Researcher: Which surface of the target, a bacterial DUF3343 domain-containing protein, does this antibody Fv cover?

Target: MSALPPTHTLFLVPSANHAVQGEQALLRARIECRLLPVPRQVSSQCGVCLRVDWAERHRAGEVLGVAGTVVEGTHDIRMDGQQ

Starting design: VH: EVQLVQSGPELKKPGASVKVSCKASGYTFTRYGINWVRQAPGQGLEWMGWINARTGEPTYADDFKGRFVFSLDTSVSTAYLQISSLKAEDTAVYYCERVSKYSNWGQGTLVTVSS VL: DIQVTQSPSSLSASVGDRVTITCITSTDVKDILNWYQQKPGKVPKLLISGATRLQPGVPSRFSGSGSGTDFTLTISSLQPEDVATYYCLQDLYLPITFGQGTKVEIK

Computed backbone of the complex, before any changes:
Amino acid sequence: MSALPPTHTLFLVPSANHAVQGEQALLRARIECRLLPVPRQVSSQCGVCLRVDWAERHRAGEVLGVAGTVVEGTHDIRMDGQQ
Amino acid sequence: EVQLVQSGPELKKPGASVKVSCKASGYTFTRYGINWVRQAPGQGLEWMGWINARTGEPTYADDFKGRFVFSLDTSVSTAYLQISSLKAEDTAVYYCERVSKYSNWGQGTLVTVSS
Amino acid sequence: DIQVTQSPSSLSASVGDRVTITCITSTDVKDILNWYQQKPGKVPKLLISGATRLQPGVPSRFSGSGSGTDFTLTISSLQPEDVATYYCLQDLYLPITFGQGTKVEIK
Repeated sequence: MSALPPTHTLFLVPSANHAVQGEQALLRARIECRLLPVPRQVSSQCGVCLRVDWAERHRAGEVLGVAGTVVEGTHDIRMDGQQ
Repeated sequence: EVQLVQSGPELKKPGASVKVSCKASGYTFTRYGINWVRQAPGQGLEWMGWINARTGEPTYADDFKGRFVFSLDTSVSTAYLQISSLKAEDTAVYYCERVSKYSNWGQGTLVTVSS
Repeated sequence: DIQVTQSPSSLSASVGDRVTITCITSTDVKDILNWYQQKPGKVPKLLISGATRLQPGVPSRFSGSGSGTDFTLTISSLQPEDVATYYCLQDLYLPITFGQGTKVEIK
């Protein structure tokens, strides 16, 4: 069956400190973001991530790269009607 | 509706100080940063720096390190720009802008420094 | 610091003309470049973000293109209300830098 397109992209980072640093860079670049615990559907382990709109994912990746925010992984997800 | 309302125009002598306020409404103040942008008469826009409203941590462009101080009062959703030891070349309109994908600007505050 | 250079510095055109403003950055800023409009006596208004993304409420005669170091703002059919100074701004690198502006007037 067909799946709906993603709504968000999560950037997984090594620590809360990396998440805060990355959030600063994204906000400065006008990219709406949220600092969140990694959703259970992505990983059952504890961790933090930065969530952006899926449409912004490439721009967000560039900003995080330039800012030196270590990104351990990315996941496209669907979060209809949440938050 | 998002609004940024700045304090009124200031006329100052060289060597004085000024504090410009930027009161935000219509959104969660601590969720976004605030840019400060200068525009001297007849000149272009110049980024002075920004402040993270969640942490209160400012970042200044090189030309604005020293006499220019960004601060916040989150209890009244207000950002401040303080300029000390005013010089004639500080004469400009100073804008605050909510840093977001839809961009919201204050109306600007004219600071005139004249002997 | 990344230099952001606009051309032309000013232009004068007739109503209905196609107007093109160019923005060149001294290093690759990907597509992280914005265009602002400032009408005389008014505050700046964001027109285009991410090089090509038209902001809500902005007339469709405005469009943006480019990536890397070369960017263009186009007004397909200049209208009297488009008299303004236009600025590009890169916000990938600190410090955030504006172009020097392009003043657009009607002949």

Modeller: It covers two helices and the loop and strand following the first, a surface mixing charged and hydrophobic side chains. All structures here are modelled, so every effect on binding is a prediction, not a measurement. Numbering runs sequentially along each chain, and each step is compared with the reference, the best design so far.

Researcher: What comes of light-chain arginine in place of Lys30 and glutamate in place of Ile96?

Modeller: The pair is expected to help and becomes the reference. In CDR-L1, arginine keeps lysine's packing against target Glu62 and adds a salt bridge. Glu96, in CDR-L3, only grazes target Arg28, as isoleucine does. Heavy-chain Arg31 also gains bonds to target Glu32 and the Cys33 backbone. Better charge pairing is a plausible cause, but neither substitution can take sole credit.

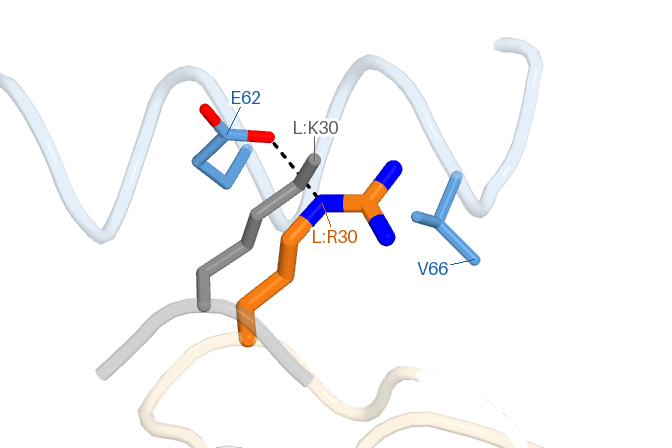
Arginine in place of light-chain Lys30 near target Glu62 and Val66, with the old side chain gray, the new orange and the target blue. Here and below, any dashes link polar atoms that lie close in one sampled model; the discussion ignores those that don't recur across predictions.

Researcher: And valine in place of light-chain Leu94?

Modeller: It ranks about level, so the reference stays. Both side chains pack against target Arg28 from CDR-L3, suggesting the shorter one suffices. Light-chain Glu96 settles against Arg28 too, while the hydrogen bond to target Cys33 goes.

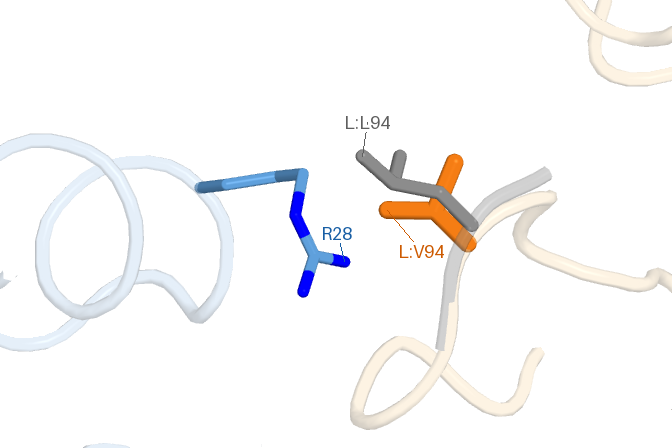
Valine in place of light-chain Leu94, beside target Arg28.

Researcher: What about heavy-chain methionine in place of Tyr32, with threonine in place of Ser100?

Modeller: That is a predicted loss. Tyr32, in CDR-H1, packs against target Glu32 and hydrogen-bonds to it; methionine does neither, and heavy-chain Arg31 loses its bridge there. Threonine keeps the CDR-H3 backbone bond to target Arg30, so losing tyrosine seems the likelier cause.

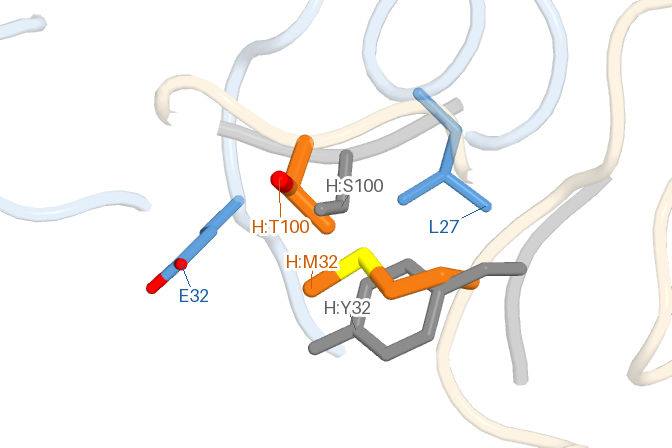
Methionine and threonine in place of heavy-chain Tyr32 and Ser100, with target Leu27 and Glu32.

Researcher: Suppose the heavy chain takes histidine in place of Tyr32 and tryptophan in place of Ser103.

Modeller: The design ranks lower. Histidine rests on target Leu27 instead of Glu32, which also loses its salt bridge. Tryptophan, in CDR-H3, packs against target Arg30, which serine hardly reaches, but heavy-chain Val99 lets go of that arginine. New backbone bonds to target Gln24 apparently fail to compensate.

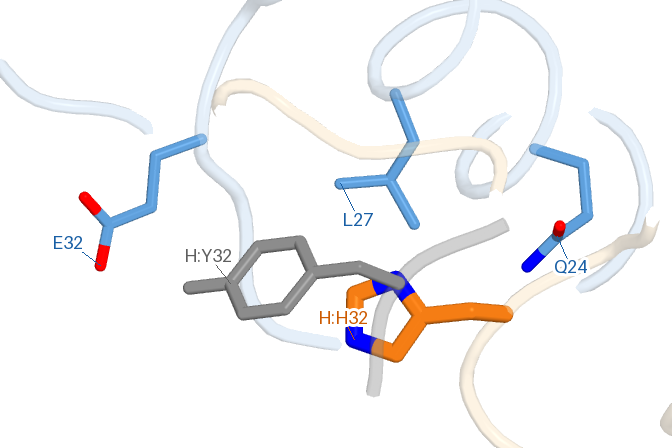
Histidine in place of heavy-chain Tyr32, with target Gln24, Leu27 and Glu32.

Researcher: How does light-chain proline in place of Gly50 fare, together with valine in place of Leu94?

Modeller: This is a predicted gain, and both are carried forward, although heavy-chain Arg31 loses its bonds to the target. Proline gives CDR-L2 a ring to pack against target Arg59, which glycine scarcely contacts. Valine still lies on target Arg28. Since valine alone makes no clear difference, proline probably supplies the benefit, possibly in concert with it.

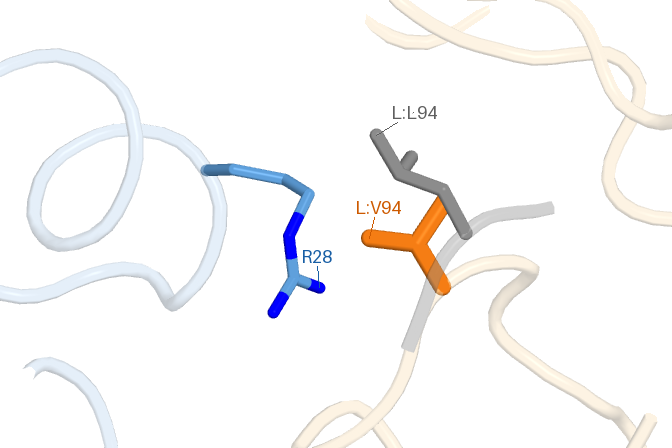
Valine in place of light-chain Leu94, against target Arg28.

Researcher: What about isoleucine in place of heavy-chain Arg31 and glutamine in place of light-chain Arg30?

Modeller: They are expected to hurt badly. Isoleucine removes a positive charge near target Arg34 but offers almost no contact. Glutamine packs on target Glu62 without the salt bridge. Elsewhere, light-chain Asp91 and Leu92 lose their backbone hydrogen bonds to target Arg28, so the damage may extend beyond either site.

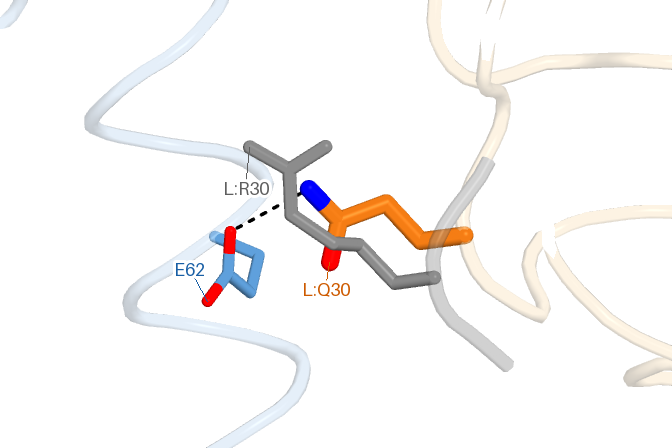
Glutamine in place of light-chain Arg30, beside target Glu62.

Researcher: And light-chain lysine in place of Arg30, with glutamate in place of Asp91?

Modeller: The ranking hardly moves, and neither is kept. Lysine retains the packing on target Glu62 but not the bridge. In CDR-L3, glutamate preserves aspartate's backbone bond to target Arg28 and bridge to target Arg30, and adds packing. Either both are tolerated or their effects cancel.

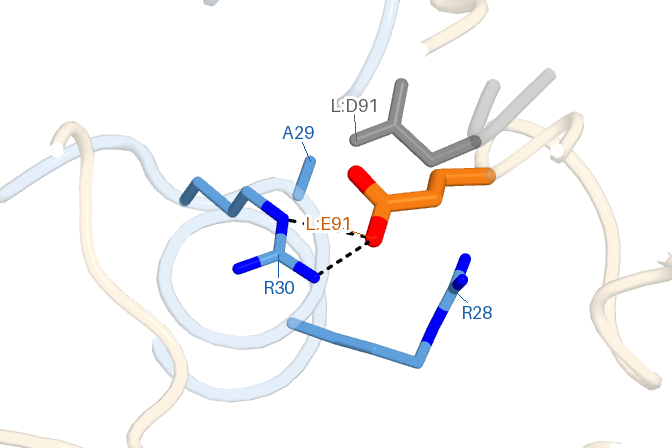
Glutamate in place of light-chain Asp91, with target Arg28, Ala29 and Arg30.

Researcher: What follows from tyrosine in place of heavy-chain Glu97 and glutamine in place of light-chain Glu96?

Modeller: A large predicted loss. In the reference, Glu97 in CDR-H3 forms a salt bridge with target Arg30, and Glu96 forms one with target Arg28. Tyrosine finds no stable contact, glutamine merely packs on Arg30, and the binder adopts a different pose. The two acids may jointly anchor it on these arginines.

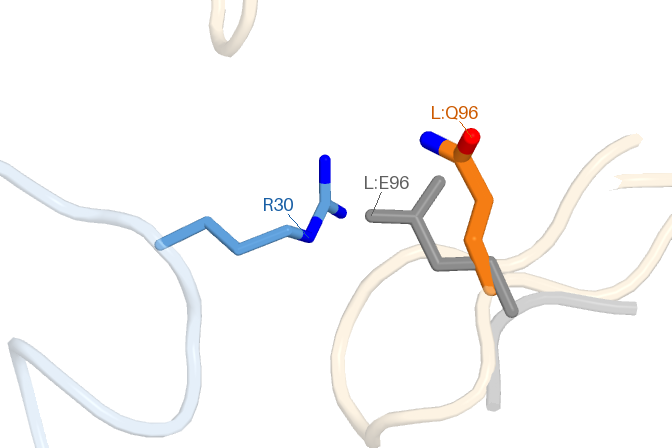
Glutamine in place of light-chain Glu96 near target Arg30, with the old binder laid onto the new pose.

Researcher: How about heavy-chain histidine in place of Tyr32 and phenylalanine in place of Val99?

Modeller: That ranks far lower. Histidine gives up target Glu32 and finds no lasting partner. Valine in CDR-H3 packs against target Arg28 and Arg30, whereas the bulkier phenylalanine lies on Leu27 and Arg28. Hydrogen bonds to target Gln24 and Arg28 also disappear, perhaps because the ring crowds this central site.

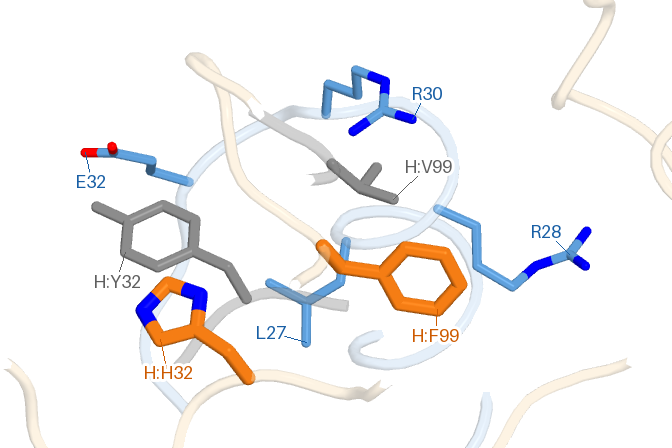
Phenylalanine and histidine in place of heavy-chain Val99 and Tyr32, with target Leu27, Arg28, Arg30 and Glu32.

Researcher: And lysine in place of light-chain Arg53?

Modeller: It is predicted to be neutral and is not adopted. Arginine reaches from CDR-L2 to form a salt bridge with target Glu56, while lysine makes no consistent contact. That bridge therefore seems to contribute little.

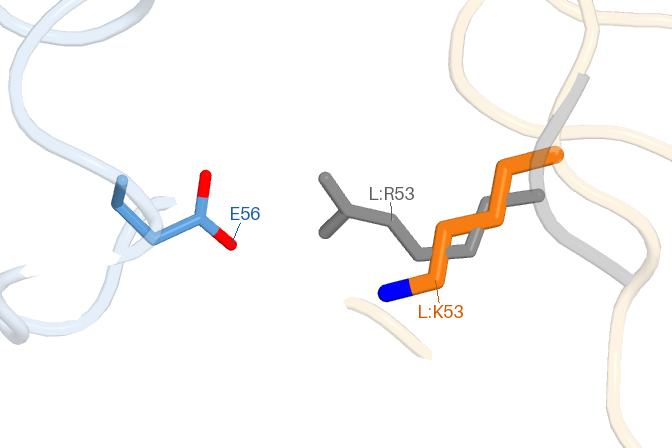
Lysine in place of light-chain Arg53, near target Glu56.

Researcher: What about phenylalanine in place of heavy-chain Tyr32, plus arginine in place of light-chain Leu89?

Modeller: The combination is expected to hurt. Phenylalanine still packs on target Glu32 but lacks the hydroxyl for the hydrogen bond. In CDR-L3, where leucine only brushes target Arg30, arginine brings a like charge close to it. The missing bond, repulsion or both could be responsible.

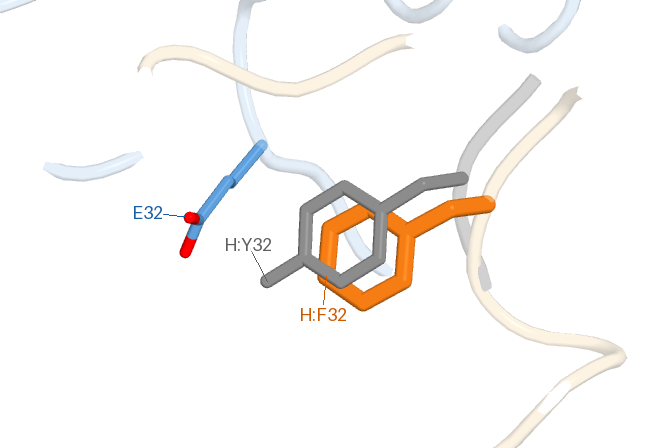
Phenylalanine in place of heavy-chain Tyr32, beside target Glu32.

Researcher: Suppose the heavy chain has histidine in place of Arg31 and leucine in place of Lys101.

Modeller: It ranks lower. Histidine eases the like-charge pairing with target Arg34 and just skims Leu27. Leucine, in CDR-H3, is as marginal to the interface as lysine. These contacts do not explain the result.

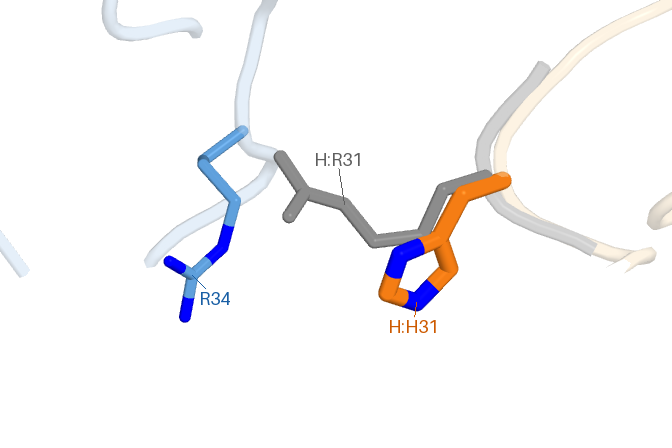
Histidine in place of heavy-chain Arg31, near target Arg34.

Researcher: What does phenylalanine in place of light-chain Ile32 do?

Modeller: It ranks higher and becomes the reference. Isoleucine in CDR-L1 packs only against target Arg59, while the ring spans Arg59, Glu62 and Val63, apparently covering that helix better. Light-chain Glu96 gains a bridge to target Arg30. The predicted gain comes despite losing two hydrogen bonds to that arginine and the bridge to target Glu56.

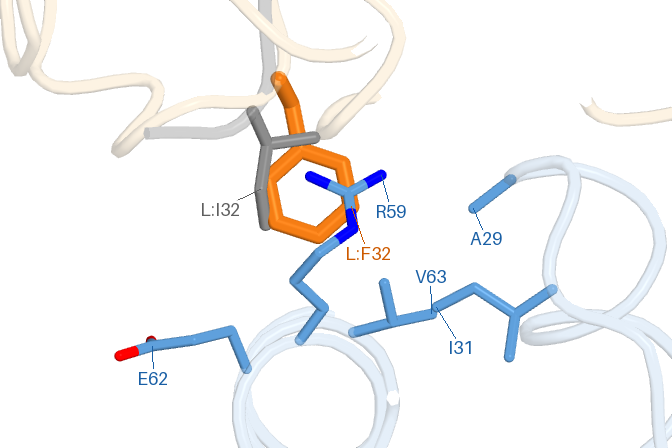
Phenylalanine in place of light-chain Ile32, with target Ala29, Ile31, Arg59, Glu62 and Val63.

Researcher: And serine in place of heavy-chain Thr59?

Modeller: No real change is predicted, so threonine stays. It makes only glancing contact with target Gln24 from CDR-H2, so little seems lost when serine makes none.

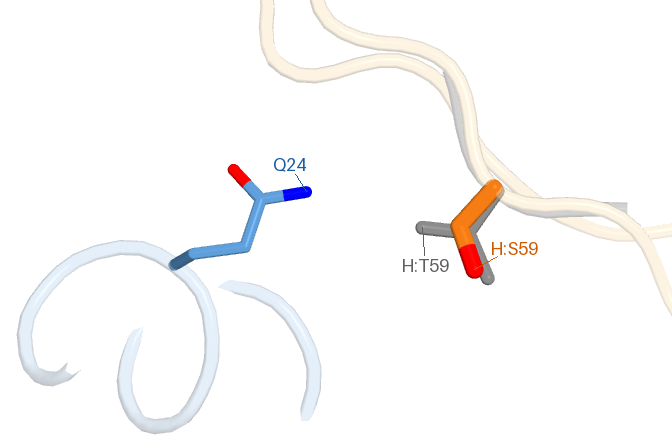
Serine in place of heavy-chain Thr59, near target Gln24.

Researcher: What about light-chain asparagine in place of Phe32 and leucine in place of Tyr93?

Modeller: Together they give a predicted loss. Asparagine hydrogen-bonds to target Arg59 but leaves Glu62 and Val63, and leucine in CDR-L3 gives up most of tyrosine's contact with target Val66. The CDR-L1 salt bridges to Arg59 and Glu62 also go. Polar contacts gained elsewhere seem a poor trade for this coverage.

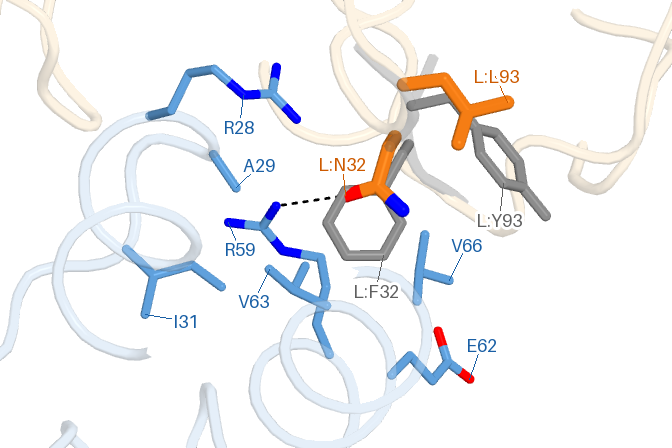
Asparagine and leucine in place of light-chain Phe32 and Tyr93, near target Arg59, Glu62, Val63 and Val66.

Researcher: How does arginine in place of heavy-chain Trp50 fare?

Modeller: It is expected to hurt greatly. From CDR-H2, tryptophan lies across target Gln24, Leu27 and Arg28. Arginine keeps only Arg28, setting positive charge against positive charge, and light-chain Asp91 and Glu96 each lose a contact there. Lost packing and repulsion probably both contribute.

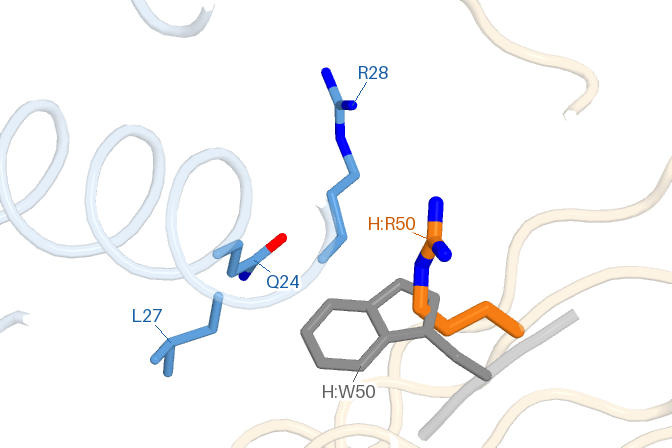
Arginine in place of heavy-chain Trp50, with target Gln24, Leu27 and Arg28.

Researcher: And light-chain methionine in place of Phe32, with arginine in place of Asp91?

Modeller: This ranks much lower, and the binder cannot be placed reliably, so its new contacts are unknown. The substitutions remove the ring on target Arg59, Glu62 and Val63 and reverse a charge paired with target Arg30. Repulsion is a reasonable suspect, though methionine may share the blame.

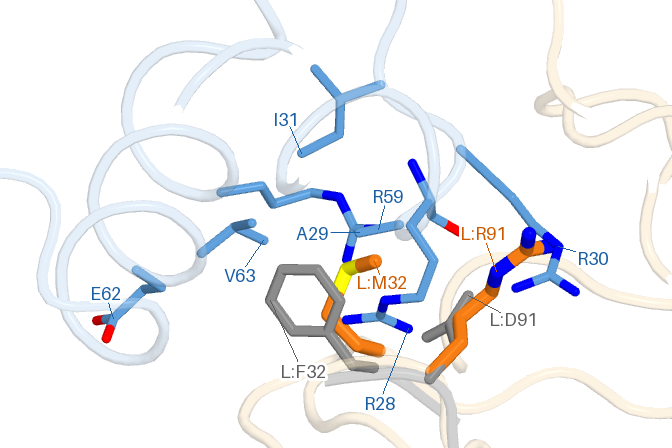
Methionine and arginine in place of light-chain Phe32 and Asp91, laid onto the earlier pose near target Arg28, Arg30, Arg59, Glu62 and Val63.

Researcher: What about glutamine in place of heavy-chain Glu57 and histidine in place of light-chain Arg30?

Modeller: They rank about even with the reference, which stands. Glutamine in CDR-H2 packs on target Gln24 just as glutamate does. Histidine still packs against target Glu62, with a hydrogen bond replacing the salt bridge, so a full positive charge may be unnecessary there.

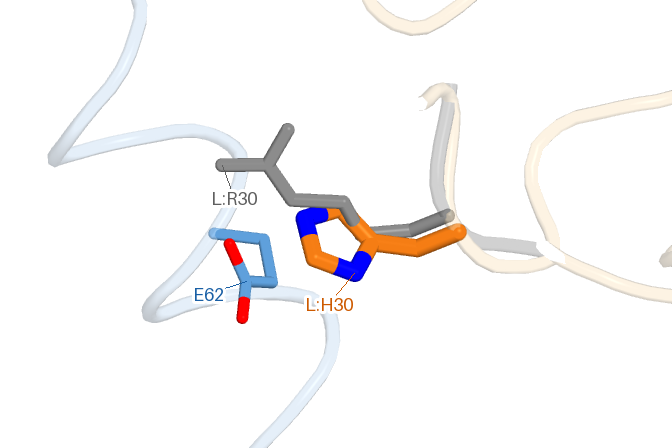
Histidine in place of light-chain Arg30, beside target Glu62.

Researcher: Which design is best overall?

Modeller: The one carrying light-chain Arg30, Phe32, Pro50, Val94 and Glu96, with the heavy chain unchanged. It ranks far higher than the start, and its interface is predicted with confidence.

Final design: VH: EVQLVQSGPELKKPGASVKVSCKASGYTFTRYGINWVRQAPGQGLEWMGWINARTGEPTYADDFKGRFVFSLDTSVSTAYLQISSLKAEDTAVYYCERVSKYSNWGQGTLVTVSS VL: DIQVTQSPSSLSASVGDRVTITCITSTDVRDFLNWYQQKPGKVPKLLISPATRLQPGVPSRFSGSGSGTDFTLTISSLQPEDVATYYCLQDLYVPETFGQGTKVEIK

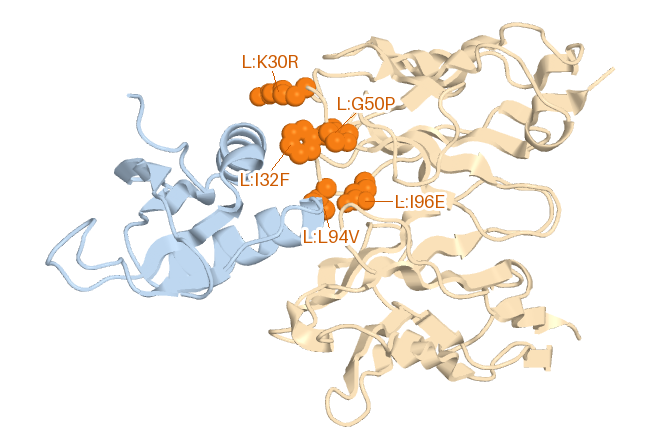
The whole final complex, with the target pale blue, the binder pale orange and side chains that differ from the start as orange spheres.

Researcher: What does this target want from a binder?

Modeller: The predictions favor acids around target Arg28 and Arg30, supplied by heavy-chain Glu97 and light-chain Asp91 and Glu96, with compact heavy-chain Val99 alongside. They also favor rings on the helices: heavy-chain Trp50 across target Gln24, Leu27 and Arg28, light-chain Phe32 across target Arg59, Glu62 and Val63, and probably light-chain Pro50 against that same Arg59.

Target Glu32 appears to suit heavy-chain Tyr32, and target Glu62 a basic or hydrogen-bonding partner at light-chain position 30, though those positions only change alongside others. Light-chain positions 53 and 94 and heavy-chain position 59 tolerate conservative substitutions. The predictions argue against putting positive charge beside target Arg28 or Arg30, removing the acids that meet them, or giving up broad aromatic packing.